Biochemist: The target is an ATP-binding cassette domain-containing protein from Microbacteriaceae: MSLAPPIATLSAGRIDRAGRSILHDVGLTIPASSLTVVTGANGSGKSTLLLALAGLHPLSNGTLTIADGARRALVLQRSAVTDALPLTVANVVAMGRWFPSRQRDRRRDCLIIAESVSAVGLRGLEKASLSTLSGGQRQRALLAQGLAQRAEILLLDEPAASLDQDGNALLARCIERERARGVAVVLVTHDPVDGLNATQRLHVSAGHVARVA

The starting binder is a nanobody, numbered sequentially: EVQLVESGGGLVQPGGSLRLSCAASGVTFGIIIPGWFRQAPGKGREFVATHYDPGGRSRTNYADSVKGRFTISRDNAGNSVYLQMNSLRAEDTAVYYCLFTIAVSRHVLALINYWGQGTQVTVSS

A model of the two together, with the target as the first chain:
């Protein structure tokens, strides 16, 4: 049995907010090249768990250990990009290549942006304003922005919420492609998403996280 | 936690000028897209201006109604954004909101919008 080190480990994680416990004593390991699917009702703590894994919500107790040098891409369901902003698909996806101190490789960035747009089925719409897109197309643009980050961990908040069956199949293919490149994917969803080949399935209920497969 | 506070609003005569400021606190890494929106009574929020800089190529965009009169800028040393409003008209009367899309750490890139609470601008004789 190989004991490949996990890319992320949450040990005895606890989150309190306004004196209430939102997440209790959560243990979780995330292998590289894995898919972790997290289910739970709205208000269960599943999005809080995702934010904790992103390092955006401090732990009240416990530790989060991330493999040295690993970057995390977080794609929120209600991401900040509104159709009121004068941004094109290409503009949004290009944000995935933004880091303040990263040395620019414009050729590589252009190739990654183009690949990410194509992977989510938006080829030919690169210059389209987000305001002209359907909800499903906007969600796919946000997914492409996450893919363009080329992070080691990809954190997806309800990525299928605005997608039809064809969009769900596309999401599954994107996830498998990322896993083939060594990326660990964590997907949070209220409803099950068909076609996902999860490495582990977790359920969040009243702040408790349990493995269910 | 990230918080945005607008200031600089007030009452001004037509043709006058105001300078709005938006100060962000709790930002630990960087602001990707600062912007300004406004909401007139009985209307939805509308875009005013944004300063977009993906990968070091600064771009500014303005709503057609404010082009040539308004200028967005930002403080290189801090997390503040400004809107210089010249040649103000009655139609510019609104609550003005700043919006920041931010990177949250050197190891996490997320597109998270933060909105300010708004500052009133009134253009009246």
């Amino acid at each position: 049995m190989s004991l490949a080190p996990p890319i992320a480990t949450l040990s005895a994680g606890r989150i309190d907010r306004a004196g209430r416990s939102i997440l209790h004593d959560v243990g979780l390991t995330i292998p590289a090249s894995s898919l972790t699917v997290v289910t739970g009702a709205n208000g269960s703590g599943k999005s809080t768990l995702l934010l904790a894994l992103a390092g955006l919500h401090p732990l009240s107790n416990g530790t989060l250990t991330i493999a040295d040098g690993a970057r995390r891409a977080l794609v929120l369901q209600r991401s900040a990009v509104t159709d009121a902003l004068p941004l094109t698909v290409a503009n949004v996806v290009a944000m995935g290549r933004w880091f303040p101190s990263r040395q620019r490789d414009r050729r590589r960035d252009c190739l990654i942006i183009a690949e990410s747009v194509s992977a989510v089925g938006l080829r030919g719409l690169e210059k389209a304003s987000l305001s002209t897109l359907s909800g499903g197309q906007r969600q796919r643009a946000l997914l492409a922005q996450g893919l363009a980050q080329r992070a080691e961990i990809l954190l997806l908040d309800e990525p299928a919420a605005s997608l039809d069956q064809d969009g769900n199949a596309l999401l599954a293919r994107c996830i498998e492609r990322e896993r083939a490149r060594g990326v660990a994917v964590v997907l949070v969803t209220h409803d099950p998403v068909d076609g996902l080949n999860a490495t582990q399935r977790l359920h969040v209920s009243a702040g408790h996280v349990a493995r269910v497969a | 936690e990230v918080q945005l506070v607008e200031s600089g609003g007030g009452l001004v005569q037509p043709g006058g000028s105001l300078r709005l400021s938006c100060a962000a606190s709790g930002v630990t890494f960087g602001i990707i897209i600062p912007g300004w929106f406004r909401q007139a009574p009985g209307k939805g929020r509308e875009f005013v201006a944004t300063h977009y800089d993906p990968g070091g190529r600064s771009r500014t965009n303005y709503a057609d109604s404010v082009k040539g009169r308004f200028t967005i800028s930002r403080d290189n040393a801090g997390n503040s954004v400004y809107l210089q409003m010249n040649s103000l008209r009655a139609e510019d009367t609104a609550v003005y909101y700043c919006l920041f899309t931010i990177a949250v750490s050197r190891h996490v890139l997320a597109l998270i919008n933060y909105w300010g609470q708004g500052t009133q601008v009134t253009v009246s004789s």

Structural biologist: Every structure and effect on binding here comes from a computational prediction of the interface, not from measurement.

Biochemist: In the binder's CDR3, Leu99 rests on target Leu85, and Leu111 on target Met95. Tell me plainly whether Leu99→Thr/Leu111→Glu helps or harms binding.

Structural biologist: It harms predicted binding severely, leaving no reliable bound arrangement. Burying a charge beside target Met95 is a plausible cause, though the threonine also removes hydrophobic surface.

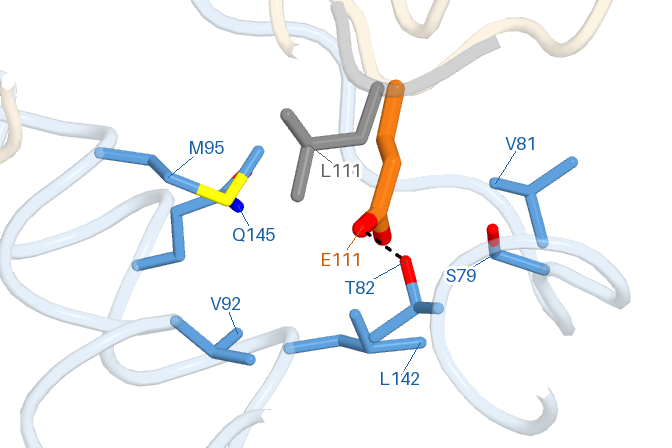
Leu111→Glu, with the old side chain gray, the new one orange, and target residues including Val81, Met95 and Gln145 blue. Only one of the repeated predictions is pictured each time, with dashes for its possible hydrogen bonds; a bond that most other predictions lack is treated as absent in the text.

Biochemist: Binder Asn113 hydrogen-bonds to the backbone of target Ala80. If it changed along with those leucines, as Leu99→Met/Leu111→Phe/Asn113→Gln, would binding get stronger?

Structural biologist: No, predicted binding stays about the same. Met99 still meets target Leu85, and Phe111 contacts target Met95 and Gln145, while Gln113 loses the hydrogen bond. Both leucine sites seem to tolerate other large hydrophobic residues.

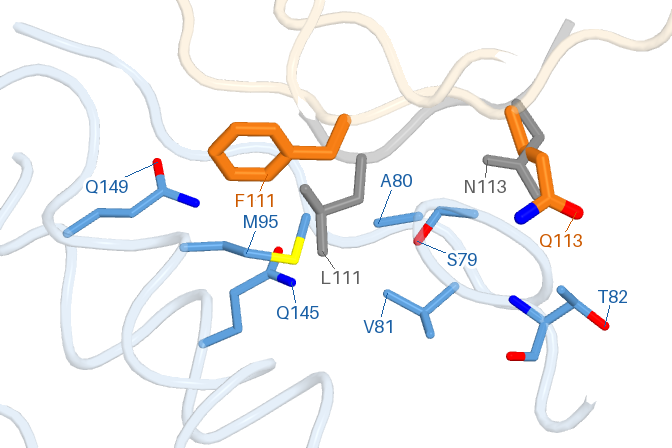
Leu111→Phe/Asn113→Gln beside target Ala80, Met95 and Gln145.

Biochemist: Binder Ile32 lies against target Trp98, while Thr101 has no consistent partner. Is binding impaired by Ile32→Phe/Thr101→Ser/Leu111→Lys?

Structural biologist: Yes, greatly, in the prediction, and the binder cannot be placed with confidence. Charge at 111 is again my suspect, although neither charged design isolates it.

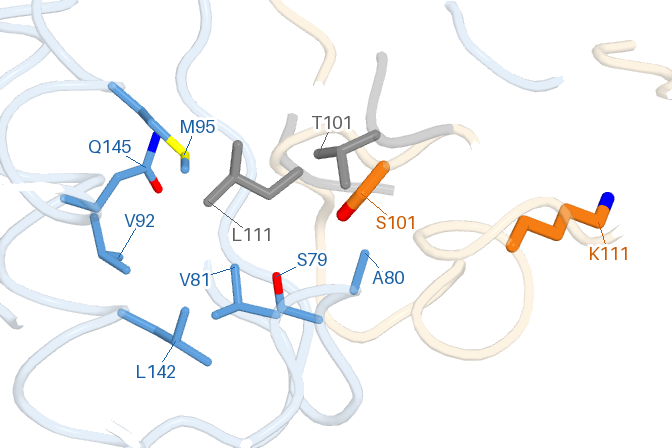
Leu111→Lys/Thr101→Ser, laid onto the earlier design's pose, near target Val81, Met95 and Gln145.

Biochemist: Pro54, in the binder's CDR2, only grazes target Trp98, and Asn113 has its bond to target Ala80. What happens if we go with Pro54→Val/Asn113→Glu?

Structural biologist: Predicted binding improves, making this the running best. Val54 settles against target Ala94 and Met95. Glu113 hydrogen-bonds to target Ser79 and the backbone of Ala80 and Val81. A carboxylate may suit the exposed amides where a helix begins, but either change could account for the gain.

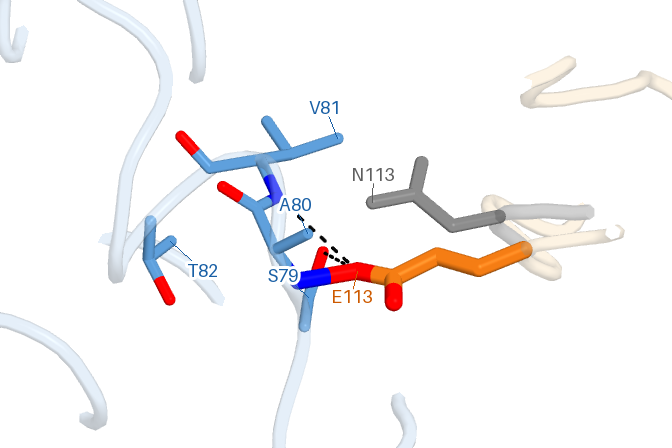
Asn113→Glu with target Ser79, Ala80 and Val81.

Biochemist: Binder Thr101 now touches target Val81, while Arg57 in CDR2 makes no lasting contact. Does Arg57→Ile/Thr101→Val help or harm?

Structural biologist: It helps, by prediction, and both changes join the running best. Val101 keeps the contact, trading a hydroxyl for a methyl that probably suits its nonpolar neighbor. Ile57 only brushes target Asn91. Elsewhere, binder Phe29 gains target Trp98 and Pro100, and Tyr52 bonds to the target's Asn91 backbone, though Glu113 loses its bond to target Val81.

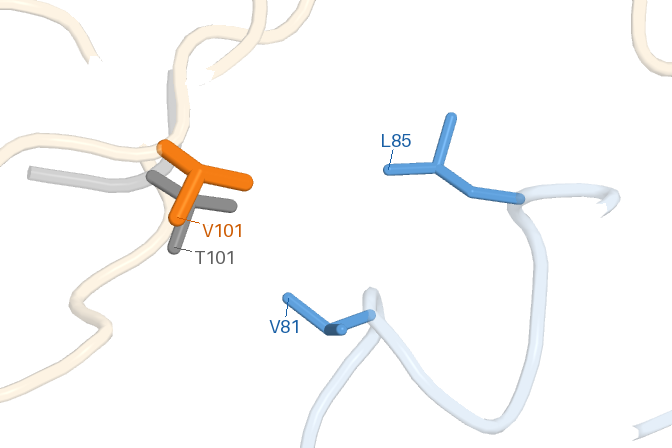
Thr101→Val next to target Val81 and Leu85.

Biochemist: Binder Leu109 pairs its backbone with target strand residues Arg72 and Leu74, bonds to Gln149, and nestles among Gly96, Phe99 and Gln149. Binder Gly30 skims target Trp98. Would Gly30→Glu/Leu109→Tyr strengthen binding?

Structural biologist: No, it is expected to weaken. Glu30 contacts target Trp98. Tyr109 keeps the strand pairing but shifts from target Gly96 and Phe99 toward Met95 and Trp98, exchanging the Gln149 hydrogen bond for one to Met95's backbone. The ring may fit leucine's niche poorly, though Glu30 could contribute.

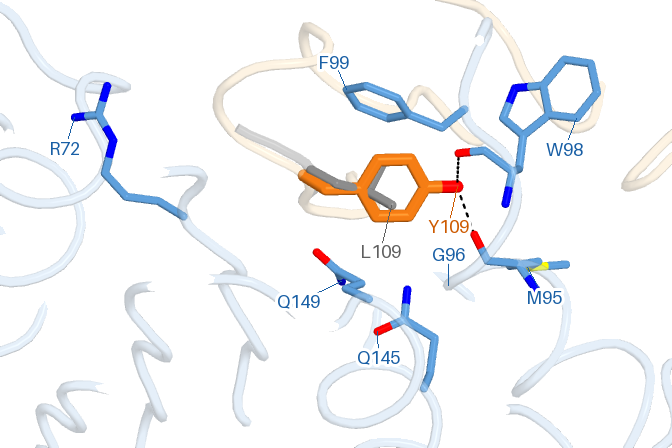
Leu109→Tyr among target Met95, Trp98, Phe99 and Gln149.

Biochemist: Binder Val54 sits against target Ala94 and Trp98, and binder Val108 against target Ala54 and Arg72. Is binding impaired by Val54→Phe/Val108→Phe?

Structural biologist: Yes, modelled binding is much weaker. Phe54 moves to target Met95 and Phe108 to target Leu56, while binder Leu109 loses its backbone bond to target Arg72. One or both rings may be too bulky to let the strands pair closely.

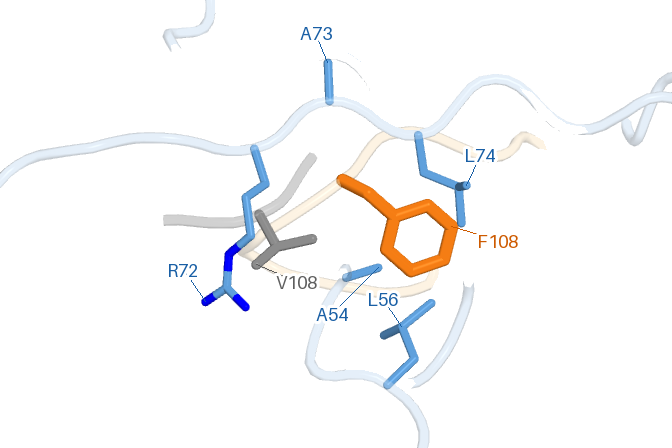
Val108→Phe near target Ala54, Leu56 and Arg72.

Biochemist: Binder His107 pairs backbones with target Arg72, Ala110 touches target Leu74, and Ile31 scarcely reaches target Trp98. What happens with Ile31→Pro/His107→Ile/Ala110→Leu?

Structural biologist: Predicted binding is roughly unchanged, so the running best stands. Pro31, Ile107 and Leu110 meet target Trp98, Gly55 and Leu56, respectively. That packing may offset losing the backbone bond at 107 and the contacts of binder Phe29 and Ile32 with target Trp98.

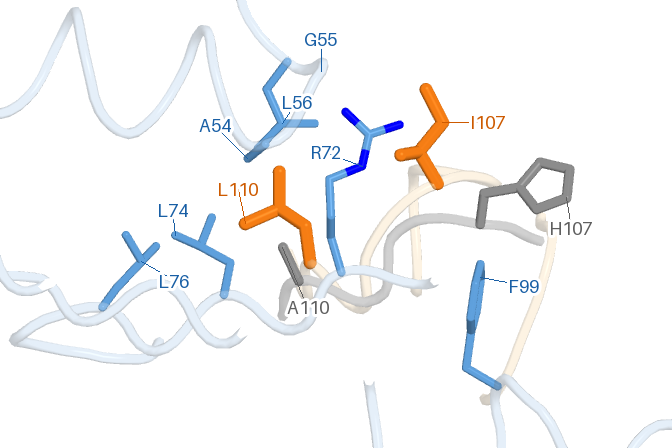
His107→Ile/Ala110→Leu with target Gly55, Leu56, Arg72 and Leu74.

Biochemist: Binder Arg59 hydrogen-bonds to target Asn91, and Leu109 occupies its niche by target Phe99. Does Arg59→Lys/Leu109→Met help or harm?

Structural biologist: Neither, really, as computed. Lys59 gives up the bond, which appears dispensable. Met109 preserves the strand pairing and lies against target Trp98 and Gln149, so a flexible hydrophobic chain seems an adequate substitute.

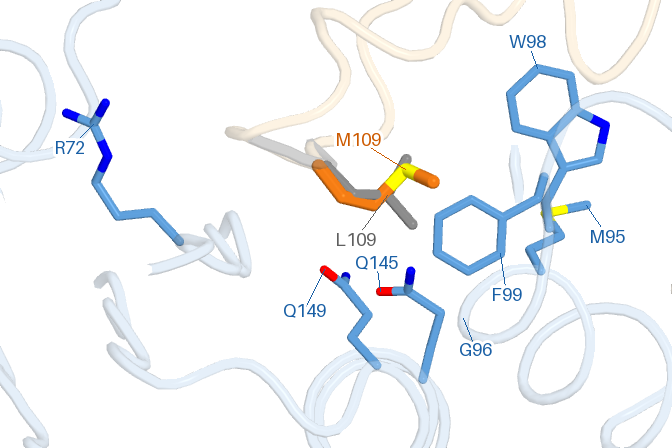
Leu109→Met amid target Arg72, Trp98, Phe99 and Gln149.

Biochemist: The running best still has Arg59 on target Asn91 and Leu99 on target Leu85. Would Arg59→Lys/Leu99→Phe make binding stronger?

Structural biologist: No, the prediction is about the same. Lys59 again lacks a stable partner, Phe99 reaches target Ala80 as well as Leu85, and binder Leu109 loses target Phe99. Position 99 apparently has room for a ring without much to gain from it.

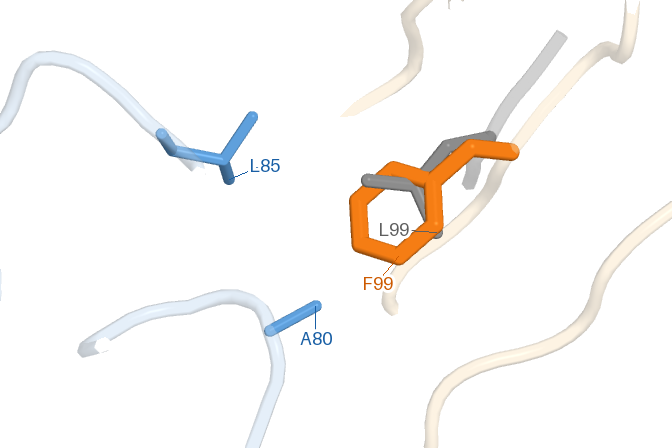
Leu99→Phe beside target Ala80 and Leu85.

Biochemist: Take binder Gly30, at the edge of target Trp98, and Leu109, paired with the target strand. Is binding impaired by Gly30→Pro/Leu109→Ile?

Structural biologist: Yes, predicted binding falls. Pro30 leans on target Trp98. Ile109 still touches target Phe99 and Gln149 but loses its backbone bonds to Arg72, Leu74 and Gln149. Branching next to the backbone may disturb this fit, though the proline is not ruled out.

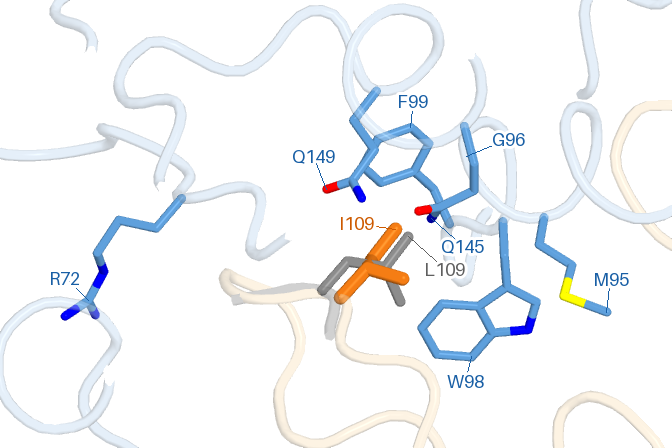
Leu109→Ile with target Arg72, Phe99 and Gln149.

Biochemist: Binder Val101 and Leu111 share target Val81, and Leu111 also contacts target Met95 and Gln145. What happens if we choose Val101→Lys/Leu111→Met?

Structural biologist: Binding is predicted to weaken. Both leave target Val81, with Lys101 stretching to target Leu85 and Met95. Hydrogen bonds to the target backbone at Leu74 and Ala80 also disappear. A charge in this greasy patch could be unsettling CDR3, but the methionine may share the blame.

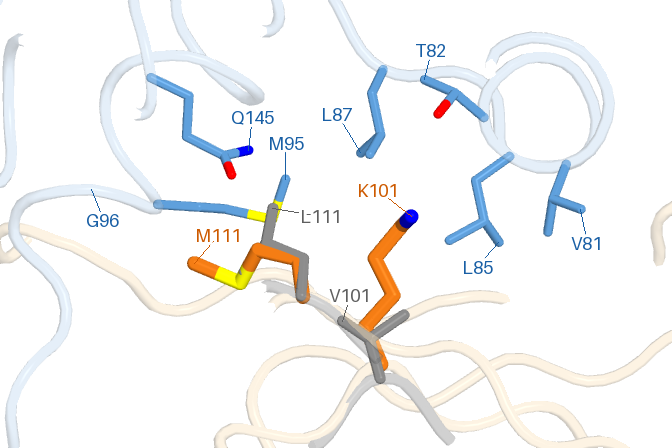
Val101→Lys/Leu111→Met near target Val81, Leu85, Met95 and Gln145.

Biochemist: Binder Tyr52 covers target Leu87, Asn91 and Met95 and bonds to Asn91's backbone; binder Leu111 also touches that methionine. Tell me whether Tyr52→Arg/Leu111→Gly helps or harms.

Structural biologist: It harms modelled binding badly. Arg52 retains only target Asn91, Gly111 holds nothing consistently, and binder Phe29 and Thr50 lose contacts too. Emptying leucine's hydrophobic site is probably costly, and replacing the aromatic ring with a charge may add to that.

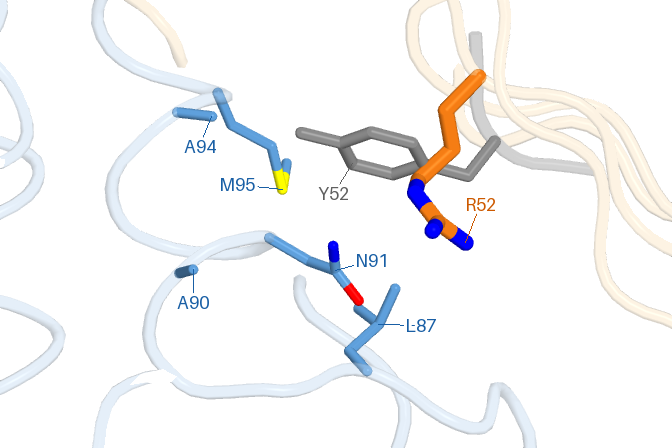
Tyr52→Arg facing target Leu87, Asn91 and Met95.

Biochemist: With binder Tyr52 on that same patch and Gly30 hardly touching target Trp98, would Gly30→Trp/Tyr52→Leu strengthen binding?

Structural biologist: No, computed binding stays about level. Trp30 takes over target Trp98 and Pro100 from binder Phe29, while Leu52 keeps only target Asn91. Binder Val54 and Ile57 add contacts nearby, so gains and losses may cancel.

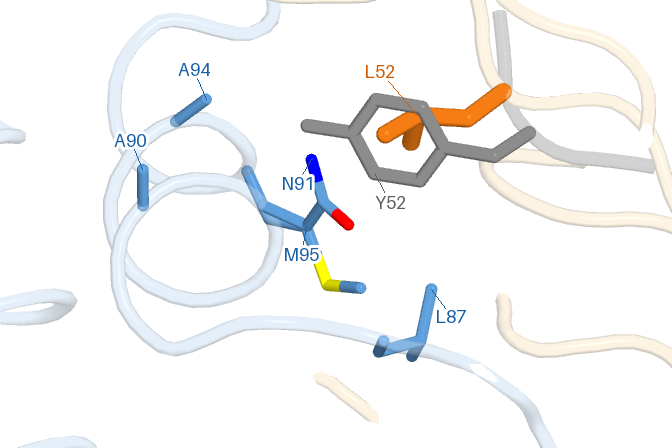
Tyr52→Leu alongside target Leu87, Asn91 and Ala94.

Biochemist: Binder Gly56 and Ser105 lightly brush target Arg106 and Phe99, respectively. Glu113 lies on target Ser79 and Ala80, bonding to the latter's backbone. Is binding impaired by Gly56→Ala/Ser105→Phe/Glu113→Asp?

Structural biologist: Not at all; it is predicted to be enhanced, and this becomes the running best. Phe105 spreads across target Trp98, Phe99 and Pro100, Asp113 preserves glutamate's contacts, and Ala56 has no regular partner. Binder Ile31, Ile33 and Tyr52 gain target Trp98 as Phe29 and Ile32 release it. The new aromatic packing is the likeliest explanation, though it is not isolated.

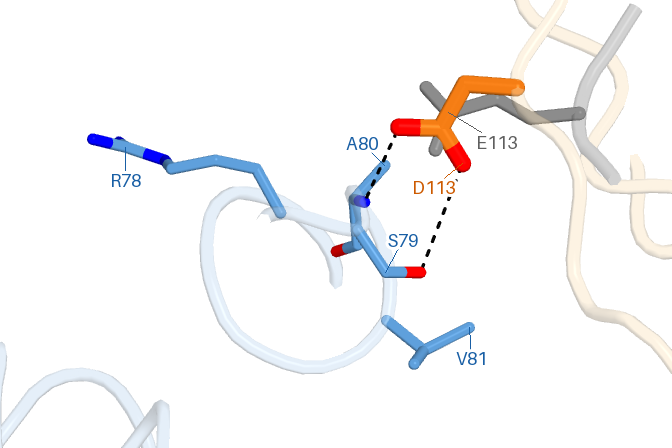
Glu113→Asp by target Ser79, Ala80 and Val81.

Biochemist: Binder Ile33 now contacts target Met95 and Trp98, Thr50 meets target Pro86, and Ile112 grazes target Leu56 and Leu76. What happens with Ile33→Val/Thr50→Ile/Ile112→Leu?

Structural biologist: Predicted binding gets far weaker. Val33 loses target Met95, Ile50 spans target Leu85, Pro86 and Leu87, and Leu112 stays peripheral. Binder Phe105 also slips off target Trp98. These modest shifts don't readily explain so large a drop.

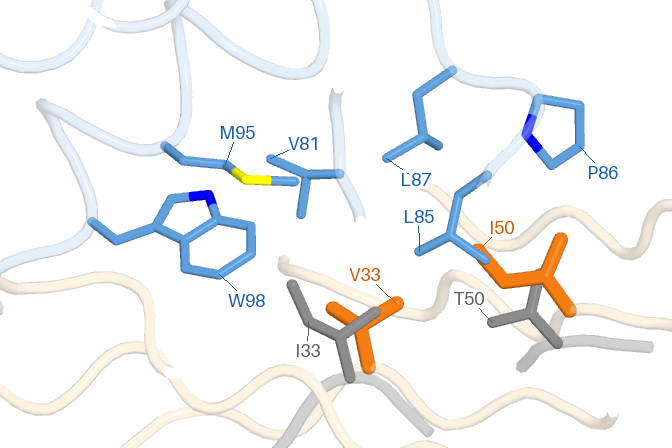
Ile33→Val/Thr50→Ile with target Pro86, Leu87, Met95 and Trp98.

Biochemist: Binder Tyr52 touches target Leu87 and Trp98, Phe105 covers target Trp98 through Pro100, and Leu111 meets target Val81, Met95 and Gln145. Does Tyr52→Phe/Phe105→Tyr/Leu111→Ile help or harm?

Structural biologist: It harms, according to the prediction. Phe52 retains only target Leu87, Tyr105 only target Pro100, and Ile111 loses target Gln145. Although each change is conservative, together they appear to loosen the packing around target Trp98, which binder Leu109 also leaves.

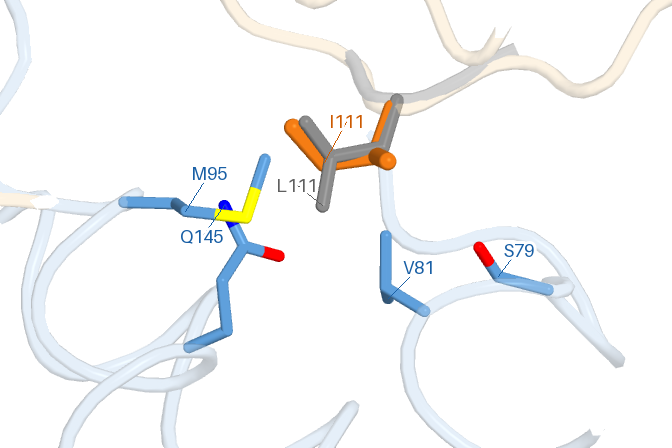
Leu111→Ile among target Val81, Met95 and Gln145.

Biochemist: Which design comes out best overall?

Structural biologist: The one carrying Pro54→Val/Gly56→Ala/Arg57→Ile/Thr101→Val/Ser105→Phe/Asn113→Asp. Its interface is confidently modelled, and it is predicted to bind far better than the start: EVQLVESGGGLVQPGGSLRLSCAASGVTFGIIIPGWFRQAPGKGREFVATHYDVGAISRTNYADSVKGRFTISRDNAGNSVYLQMNSLRAEDTAVYYCLFVIAVFRHVLALIDYWGQGTQVTVSS

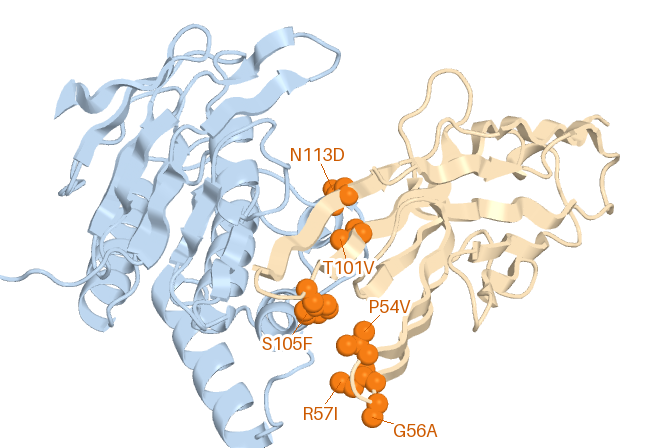
The whole final complex, target pale blue and binder pale orange, with side chains that differ from the start as orange spheres.

Biochemist: What does this target want from a binder?

Structural biologist: The predictions favor a largely hydrophobic CDR3 whose backbone, at binder 107 and 109, pairs with the target strand at Arg72 and Leu74. They favor valine at 108, leucine or methionine at 109, and leucine at 111 against target Val81, Met95 and Gln145, with phenylalanine also tolerated there.

Around that core, the favored designs put binder Val101 on target Val81, Phe105 across the target's Trp98 to Pro100 loop, and an acidic residue at 113 by the backbone of target Ala80, although each arrives alongside other changes. Binder Ile31, Ile33, Tyr52 and Val54 gather around target Trp98. Framework Phe37 and Phe47, with Thr50 and a sizeable hydrophobic residue at 99, cover target Ala84 through Pro86.

The predictions disfavor designs with charge or glycine at binder 111, lysine at 101, tyrosine or isoleucine at 109, or rings at both 54 and 108. Even mild changes can be costly in combination, as at 33, 50 and 112, so close fit seems to matter as much as hydrophobicity.